# Designing a minibinder for a bacterial cold shock domain

A loop phenylalanine, with an arginine and an asparagine just after it, is the landmark of this site on a bacterial cold shock domain-containing protein. A neighbouring loop supplies arginine, valine and lysine, and two tyrosines lie nearby. Every structure and outcome here is a computed prediction, and no affinity has been measured.

Target sequence: MAERVKGRVKWFSRVKGYGFIQPDGEGAEDVFVHYSAIVGEGFRNLDEGERVEFTIEDSPKGPQAANVVKLQE

Starting binder, 92 residues: SEESEESEELRRERERIMRQLERIYEQMERAVKNKDLEALRRLLRELIRAAARYRRVSRRAGIGEDSEEYQQVVATERQYAREARRVLREHQ

The binder's helix 1 lies along target R14, V15 and F43. Helix 3 runs from target K61, K16 and Y18 past Y35 to the loop spanning G42 to N45. Edits always refer to the binder, and each mutant is compared with the parent sequence, the best design up to that point.

## Mutant 1

With Y25L, E29N, Q79M and E83T, the binder's predicted hold on the target is looser. In helix 1, N29 keeps contact with target F43 but gives up glutamate's salt bridge to R14 and hydrogen bond to N45. In helix 3, M79 cannot make glutamine's bond to the target R44 backbone. L25 and T83 keep their predecessors' partners. The lost polar contacts may matter, but no edit is isolated, and the parent sequence stays.

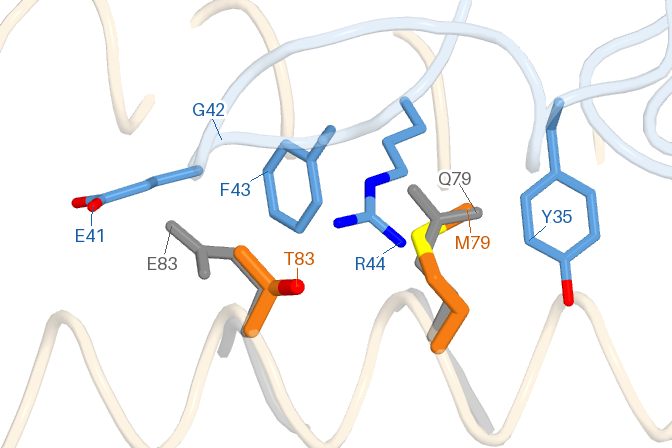
Q79M and E83T beside target Y35, G42, F43 and R44, with old side chains gray, new ones orange and target residues blue. In every panel, a dashed line is a polar contact in that particular model; the description keeps to bonds found in a majority of the models.

## Mutant 2

The mutant carrying M28I, T76L, Y80I and E83L has far lower predicted affinity than the parent sequence. It has no reliable placement, so its contacts are unknown. In the parent sequence, T76 hydrogen-bonds to the backbone of target R14 and V15, and Y80 to target N45. Leucine and isoleucine lack the hydroxyls for this, a possible reason for the drop.

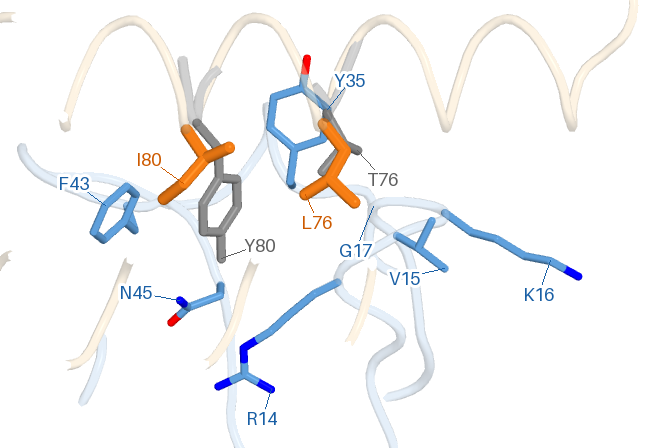
T76L and Y80I, laid onto the earlier design's pose, near target R14, V15, F43 and N45.

## Mutant 3

For Q79M alone, the model expects binding to rise. Methionine still rests against target Y35 and R44, and binder T76 now reaches Y35 too. The hydrogen bond to the R44 backbone disappears, as do bonds from binder E22 and T76 to the target's V15 and R14 backbone, respectively. A flexible, nonpolar chain seems to suit the aromatic ring and arginine stem well enough to outweigh these losses. Q79M joins the parent sequence.

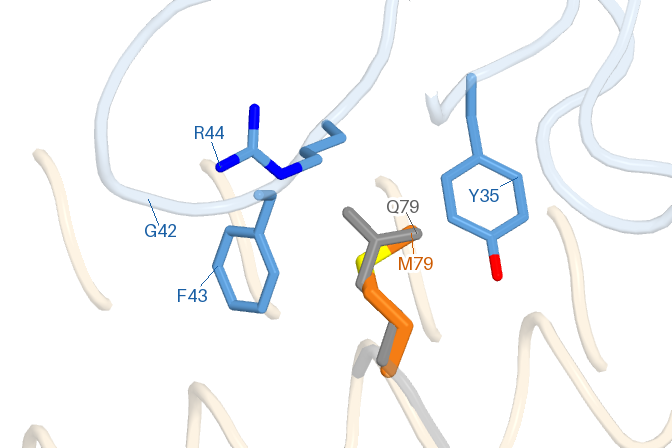
Q79M beside target Y35, G42, F43 and R44.

## Mutant 4

If M28I is engineered into helix 1, the target is predicted to find the binder a much looser partner. Both side chains touch target F43. Binder E22 and T76 gain bonds to the target R14 backbone, but T76 and M79 lose target Y35. Isoleucine branches close to the backbone and may shift how the helices sit, though the contacts do not fully explain so large a drop. M28 stays.

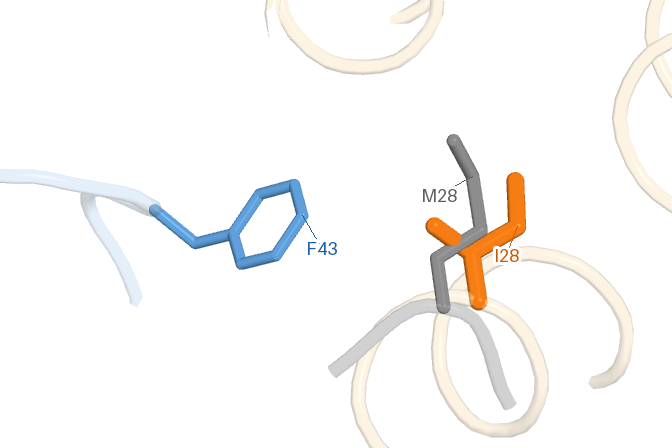
M28I beside target F43.

## Mutant 5

Per the model, E83S probably impairs recognition of the target. Glutamate in helix 3 spans target G42 and F43, whereas the shorter serine reaches only F43. Binder T76 also loses target Y35. New contacts, from binder M79 to target F43 and binder R86 to the target E41 backbone, apparently do not compensate. Glutamate's reach may help cover this loop, and it is retained.

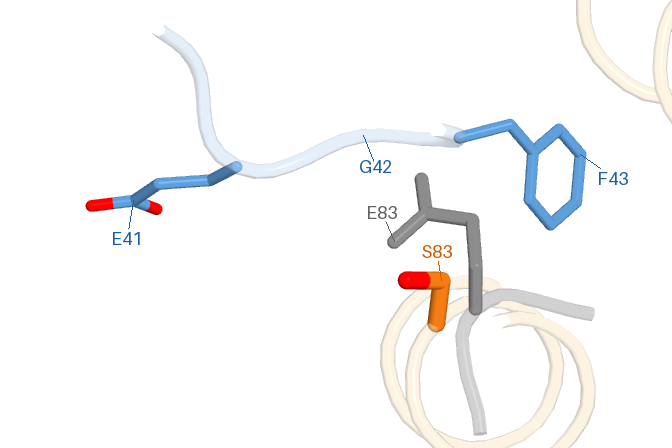
E83S beside target E41, G42 and F43.

## Mutant 6

The binder is changed by E26R, E29H, E68D and Q72V, and a large impairment of binding is predicted. The model cannot settle on a docked arrangement. In the parent sequence, E26 and E29 form salt bridges with target R14, E68 pairs with target K61, and Q72 lies against target K16 and Y18. All these contacts are altered at once, so the cause is unresolved and the edits are dropped.

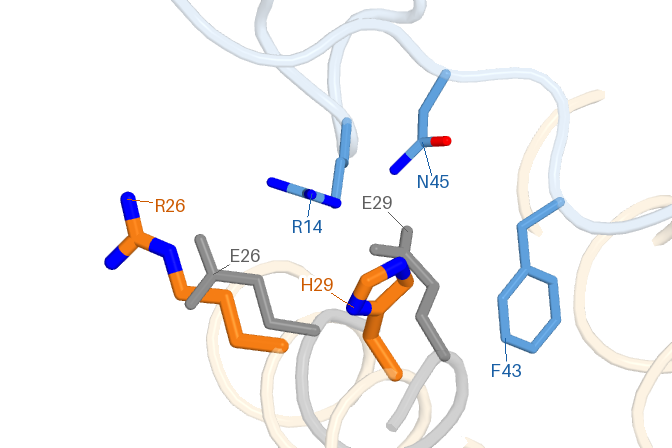
E29H and E26R near target R14, F43 and N45.

## Mutant 7

Combining V32W, Q72W, T76D and Y80I leaves the predicted hold much looser. No dependable complex emerges. Tryptophan may crowd the spots where V32 meets target F43 and Q72 meets target K16 and Y18. Aspartate cannot donate a hydrogen bond to the target V15 backbone as threonine can, and isoleucine cannot supply Y80's bond to target N45. None is kept.

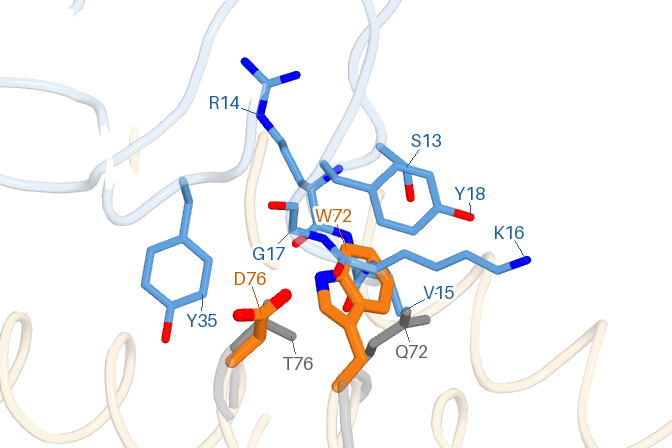
T76D and Q72W, laid onto the earlier design's pose, near target R14, V15, K16, Y18 and Y35.

## Mutant 8

For the mutant with M28Y, Q72W, T76W and Y80S, computed affinity is far below that of the parent sequence. Its position on the target is uncertain. Large rings replace smaller side chains facing target F43, K16 and V15, while Y80 loses the ring that meets F43. A poor match of shapes is plausible, but cannot be pinned on one edit.

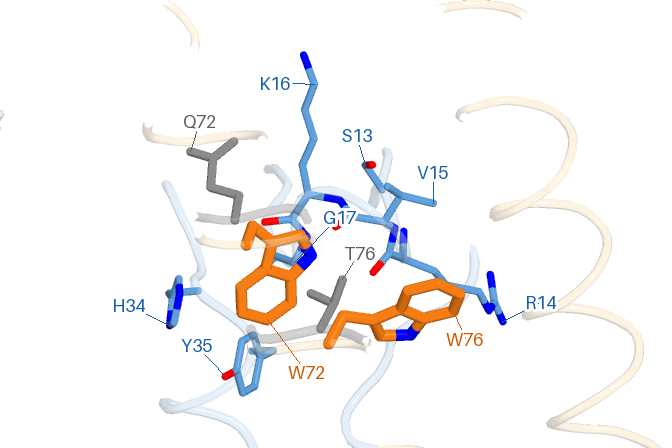
Q72W and T76W, laid onto the earlier design's pose, near target V15, K16, H34 and Y35.

## Mutant 9

With M18I, L21V, Y25I and E26F, the model expects binding to fall sharply. It finds no trustworthy binding mode. These helix 1 positions face target R14, V15 and K16 in the parent sequence. Trading Y25's broad ring for isoleucine, or adding several beta-branched residues to one helix, could disturb that surface. The parent sequence stands.

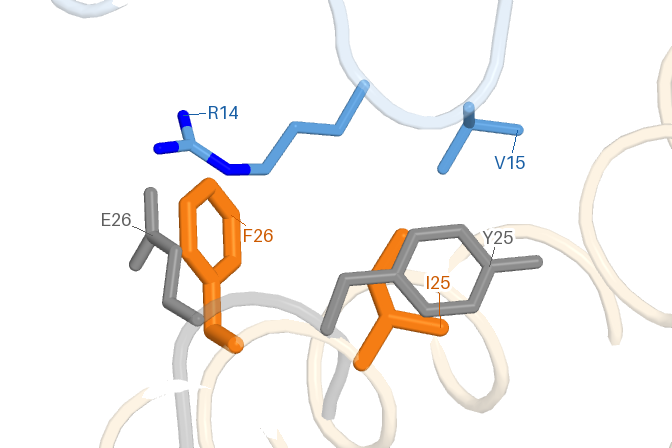
Y25I and E26F near target R14 and V15.

## Mutant 10

If Y80D is introduced alone, the binder is predicted to be a far looser partner. This single edit is enough to leave the docking unresolved. Tyrosine lays its ring against target F43 and hydrogen-bonds to target N45. Short, charged aspartate probably neither covers the phenylalanine nor reaches the asparagine. Y80 stays.

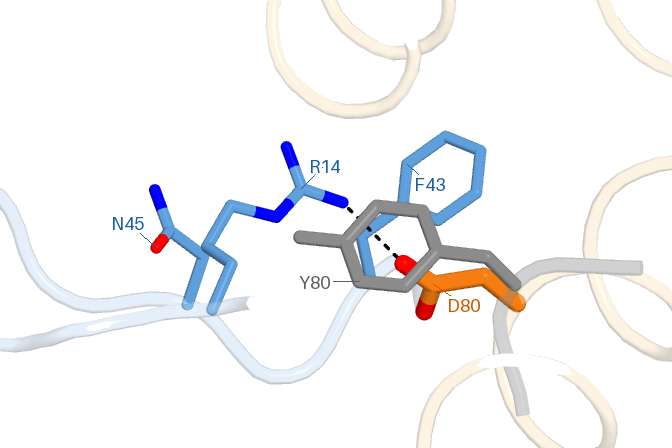
Y80D near target R14, F43 and N45.

## Mutant 11

Per the model, A75I probably impairs recognition. Isoleucine only grazes target Y35, as alanine does. Further along helix 3, E68 loses its salt bridge to target K61, Q72 loses target Y18 and V73 loses target V15, while E22 in helix 1 gains contacts with target S13 and R14. The extra bulk may displace helix 3, and the edit is dropped.

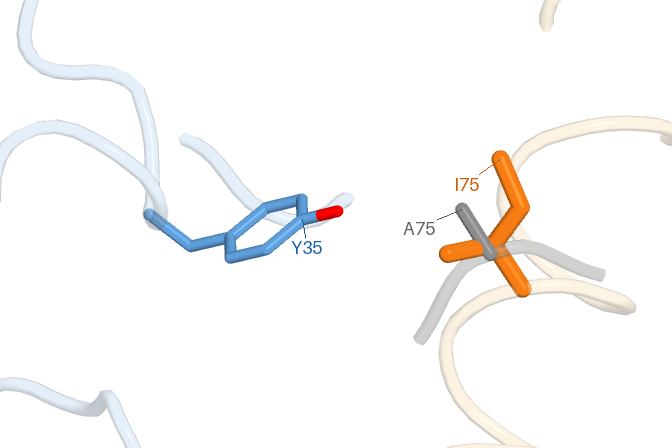
A75I beside target Y35.

## Mutant 12

The edits M18A, L21K, E68R and M79L together bring a predicted impairment of binding. R68 puts a positive charge beside target K61 in place of a salt bridge. L79 keeps target Y35 but loses R44. A18 retains only a faint contact with target V15, although K21 now rests on it. Repulsion and reduced coverage could both contribute, and the parent sequence is unchanged.

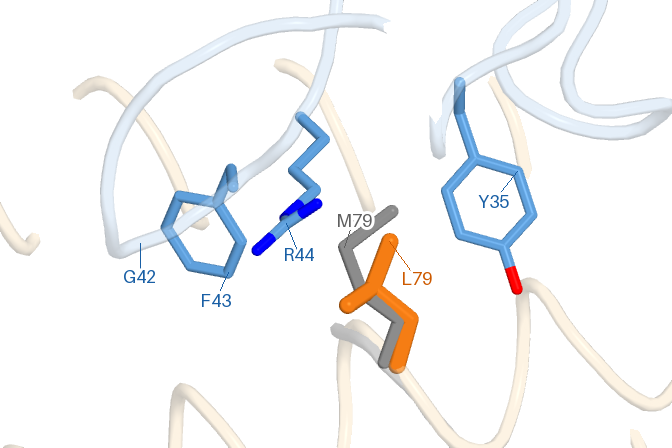
M79L beside target Y35, G42, F43 and R44.

## Mutant 13

After E22F, E26Q, E29Q and E83V, the modelled hold on the target is much looser. Both salt bridges to target R14 vanish, although Q29 hydrogen-bonds to R14 and N45. F22 moves from target V15 to R14, and V83 still covers target G42 and F43. Binder T76 loses its bond to the V15 backbone, while binder E69 gains a salt bridge to target K16. Leaving R14 without an acidic partner may be costly. The edits are dropped.

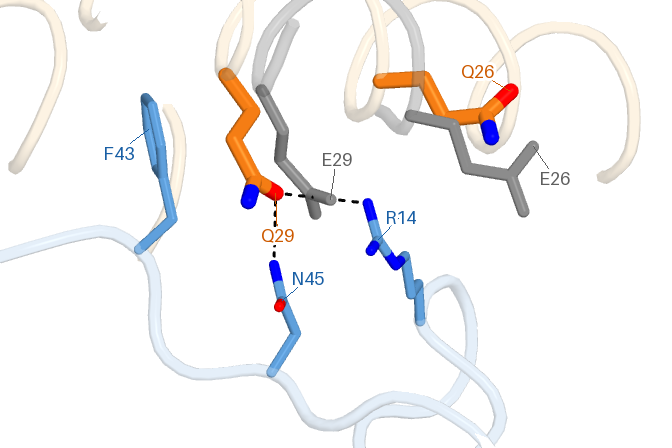
E29Q and E26Q near target R14, F43 and N45.

## Mutant 14

The mutant with L37I, E46Q, Q72L and A75G has higher predicted affinity than the parent sequence. L72 offers a nonpolar surface to glutamine's former partners, target K16 and Y18. G75 makes a backbone hydrogen bond to target Y35, perhaps because removing the methyl allows a closer approach. Binder M79 gains target F43, while T76 loses Y35. The two helix 2 edits make no lasting target contact. Credit cannot be divided, and all four are carried forward.

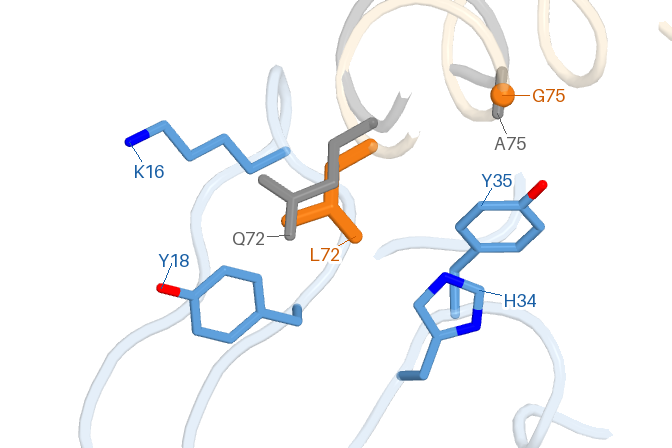
Q72L and A75G beside target K16, Y18, H34 and Y35.

## Mutant 15

For E26K, L40F, L72S and M79F, the model expects a steep fall in binding. S72 loses target Y18, F79 loses target F43, and K26 sets a positive charge near target R14. F40 in helix 2 now meets F43, but binder V32 no longer does, and G75's bond to target Y35 is gone. The added rings may upset the fit around F43. The parent sequence stays.

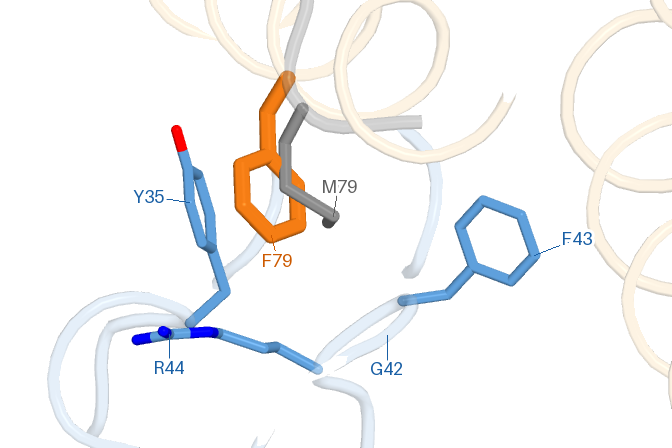
M79F beside target Y35, G42, F43 and R44.

## Mutant 16

If E26T, M28L, M79A and Y80F are built in, the target is expected to find the binder a much looser partner. F80 keeps target F43 but lacks the hydroxyl that bonds to N45. A79 touches target Y35 without reaching F43 or R44. L28 still meets F43, and T26 only brushes target R14. Thinner contact with the F43 loop is a plausible cause, and none is retained.

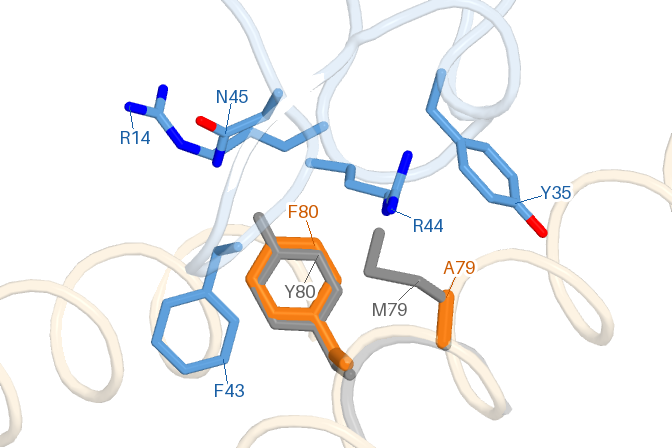
Y80F and M79A near target Y35, F43, R44 and N45.

## Mutant 17

Per the model, E22T, E69Q, V73A and Y80T together probably impair recognition severely. T80 touches target F43 but makes no bond to N45, and binder M28 and M79 both lose F43. T22 and A73 scarcely reach target V15, and both Q69 and L72 lose touch with target K16. The smaller side chains appear to leave both loops poorly covered. The parent sequence stands.

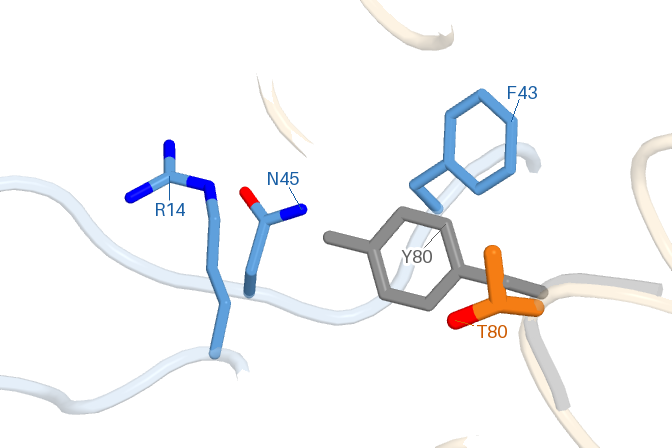
Y80T near target R14, F43 and N45.

## Mutant 18

The binder is changed by M18E, E26R, T76S and V87I, and an enhancement of binding is predicted. S76 hydrogen-bonds to the target R14 backbone, replacing threonine's bonds to V15 and G17, and binder E69 and V73 gain contact with target K16. E18 keeps target V15, and I87 makes no stable target contact. R26 lies against target R14 despite their like charges. The smaller serine may let helix 3 settle closer, but no edit is isolated. All four are kept.

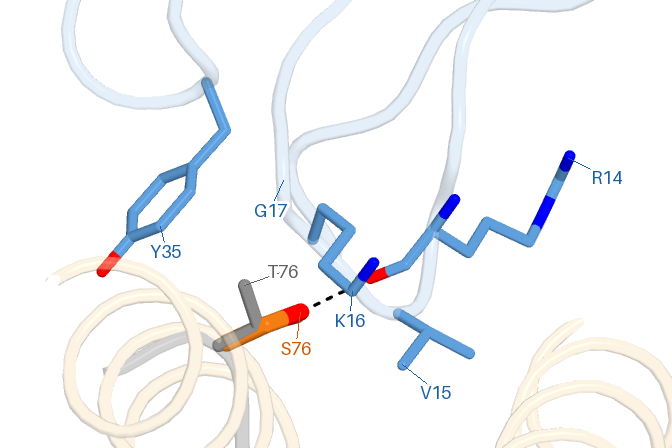
T76S beside target R14, V15, K16, G17 and Y35.

## The resulting design

Mutant 18 is the best design overall, with a confidently modelled interface and predicted binding far better than the start. It carries M18E, E26R, L37I, E46Q, Q72L, A75G, T76S, Q79M and V87I.

Final binder: SEESEESEELRRERERIERQLERIYRQMERAVKNKDIEALRRLLRQLIRAAARYRRVSRRAGIGEDSEEYQLVVGSERMYAREARRILREHQ

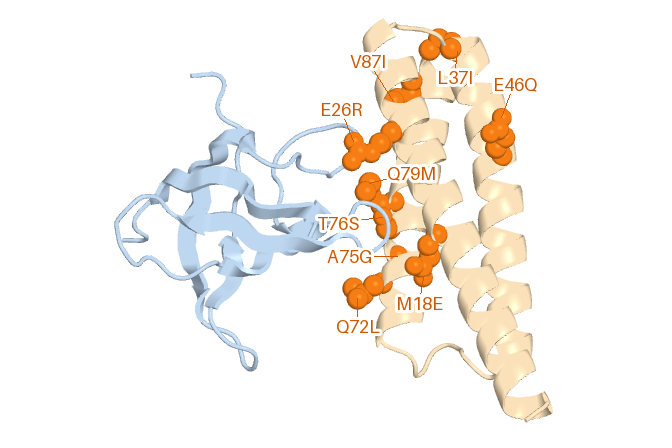
The whole final complex, with the target pale blue, the binder pale orange and side chains that differ from the start as orange spheres.

## What the target wants

The predictions favor surrounding target F43, which in the final design meets binder M28, E29, V32, M79, Y80, E83 and A84. Single edits support flexible methionines at 28 and 79, glutamate over serine at 83, and tyrosine over aspartate at 80. Every mutant that replaces Y80 fares far worse, consistent with a need for both its ring and its bond to target N45.

Evidence elsewhere comes mostly from grouped edits. It favors keeping binder Y25 against target R14 and V15, with glutamates at 29 and 68 to pair with target R14 and K61. Position 26 can accept a positive charge when E29 remains. Helix 3 does best with leucine at 72 against target K16 and Y18, glycine at 75 beside target Y35, and a small hydroxyl side chain at 76 to bond with the backbone of the R14 loop.

The clearest things to avoid are isoleucine at 28 or 75, serine at 83 and aspartate at 80. Less certainly, the predictions also disfavor bulky rings at 72, 76 or 79, and leaving target R14 without an acidic partner.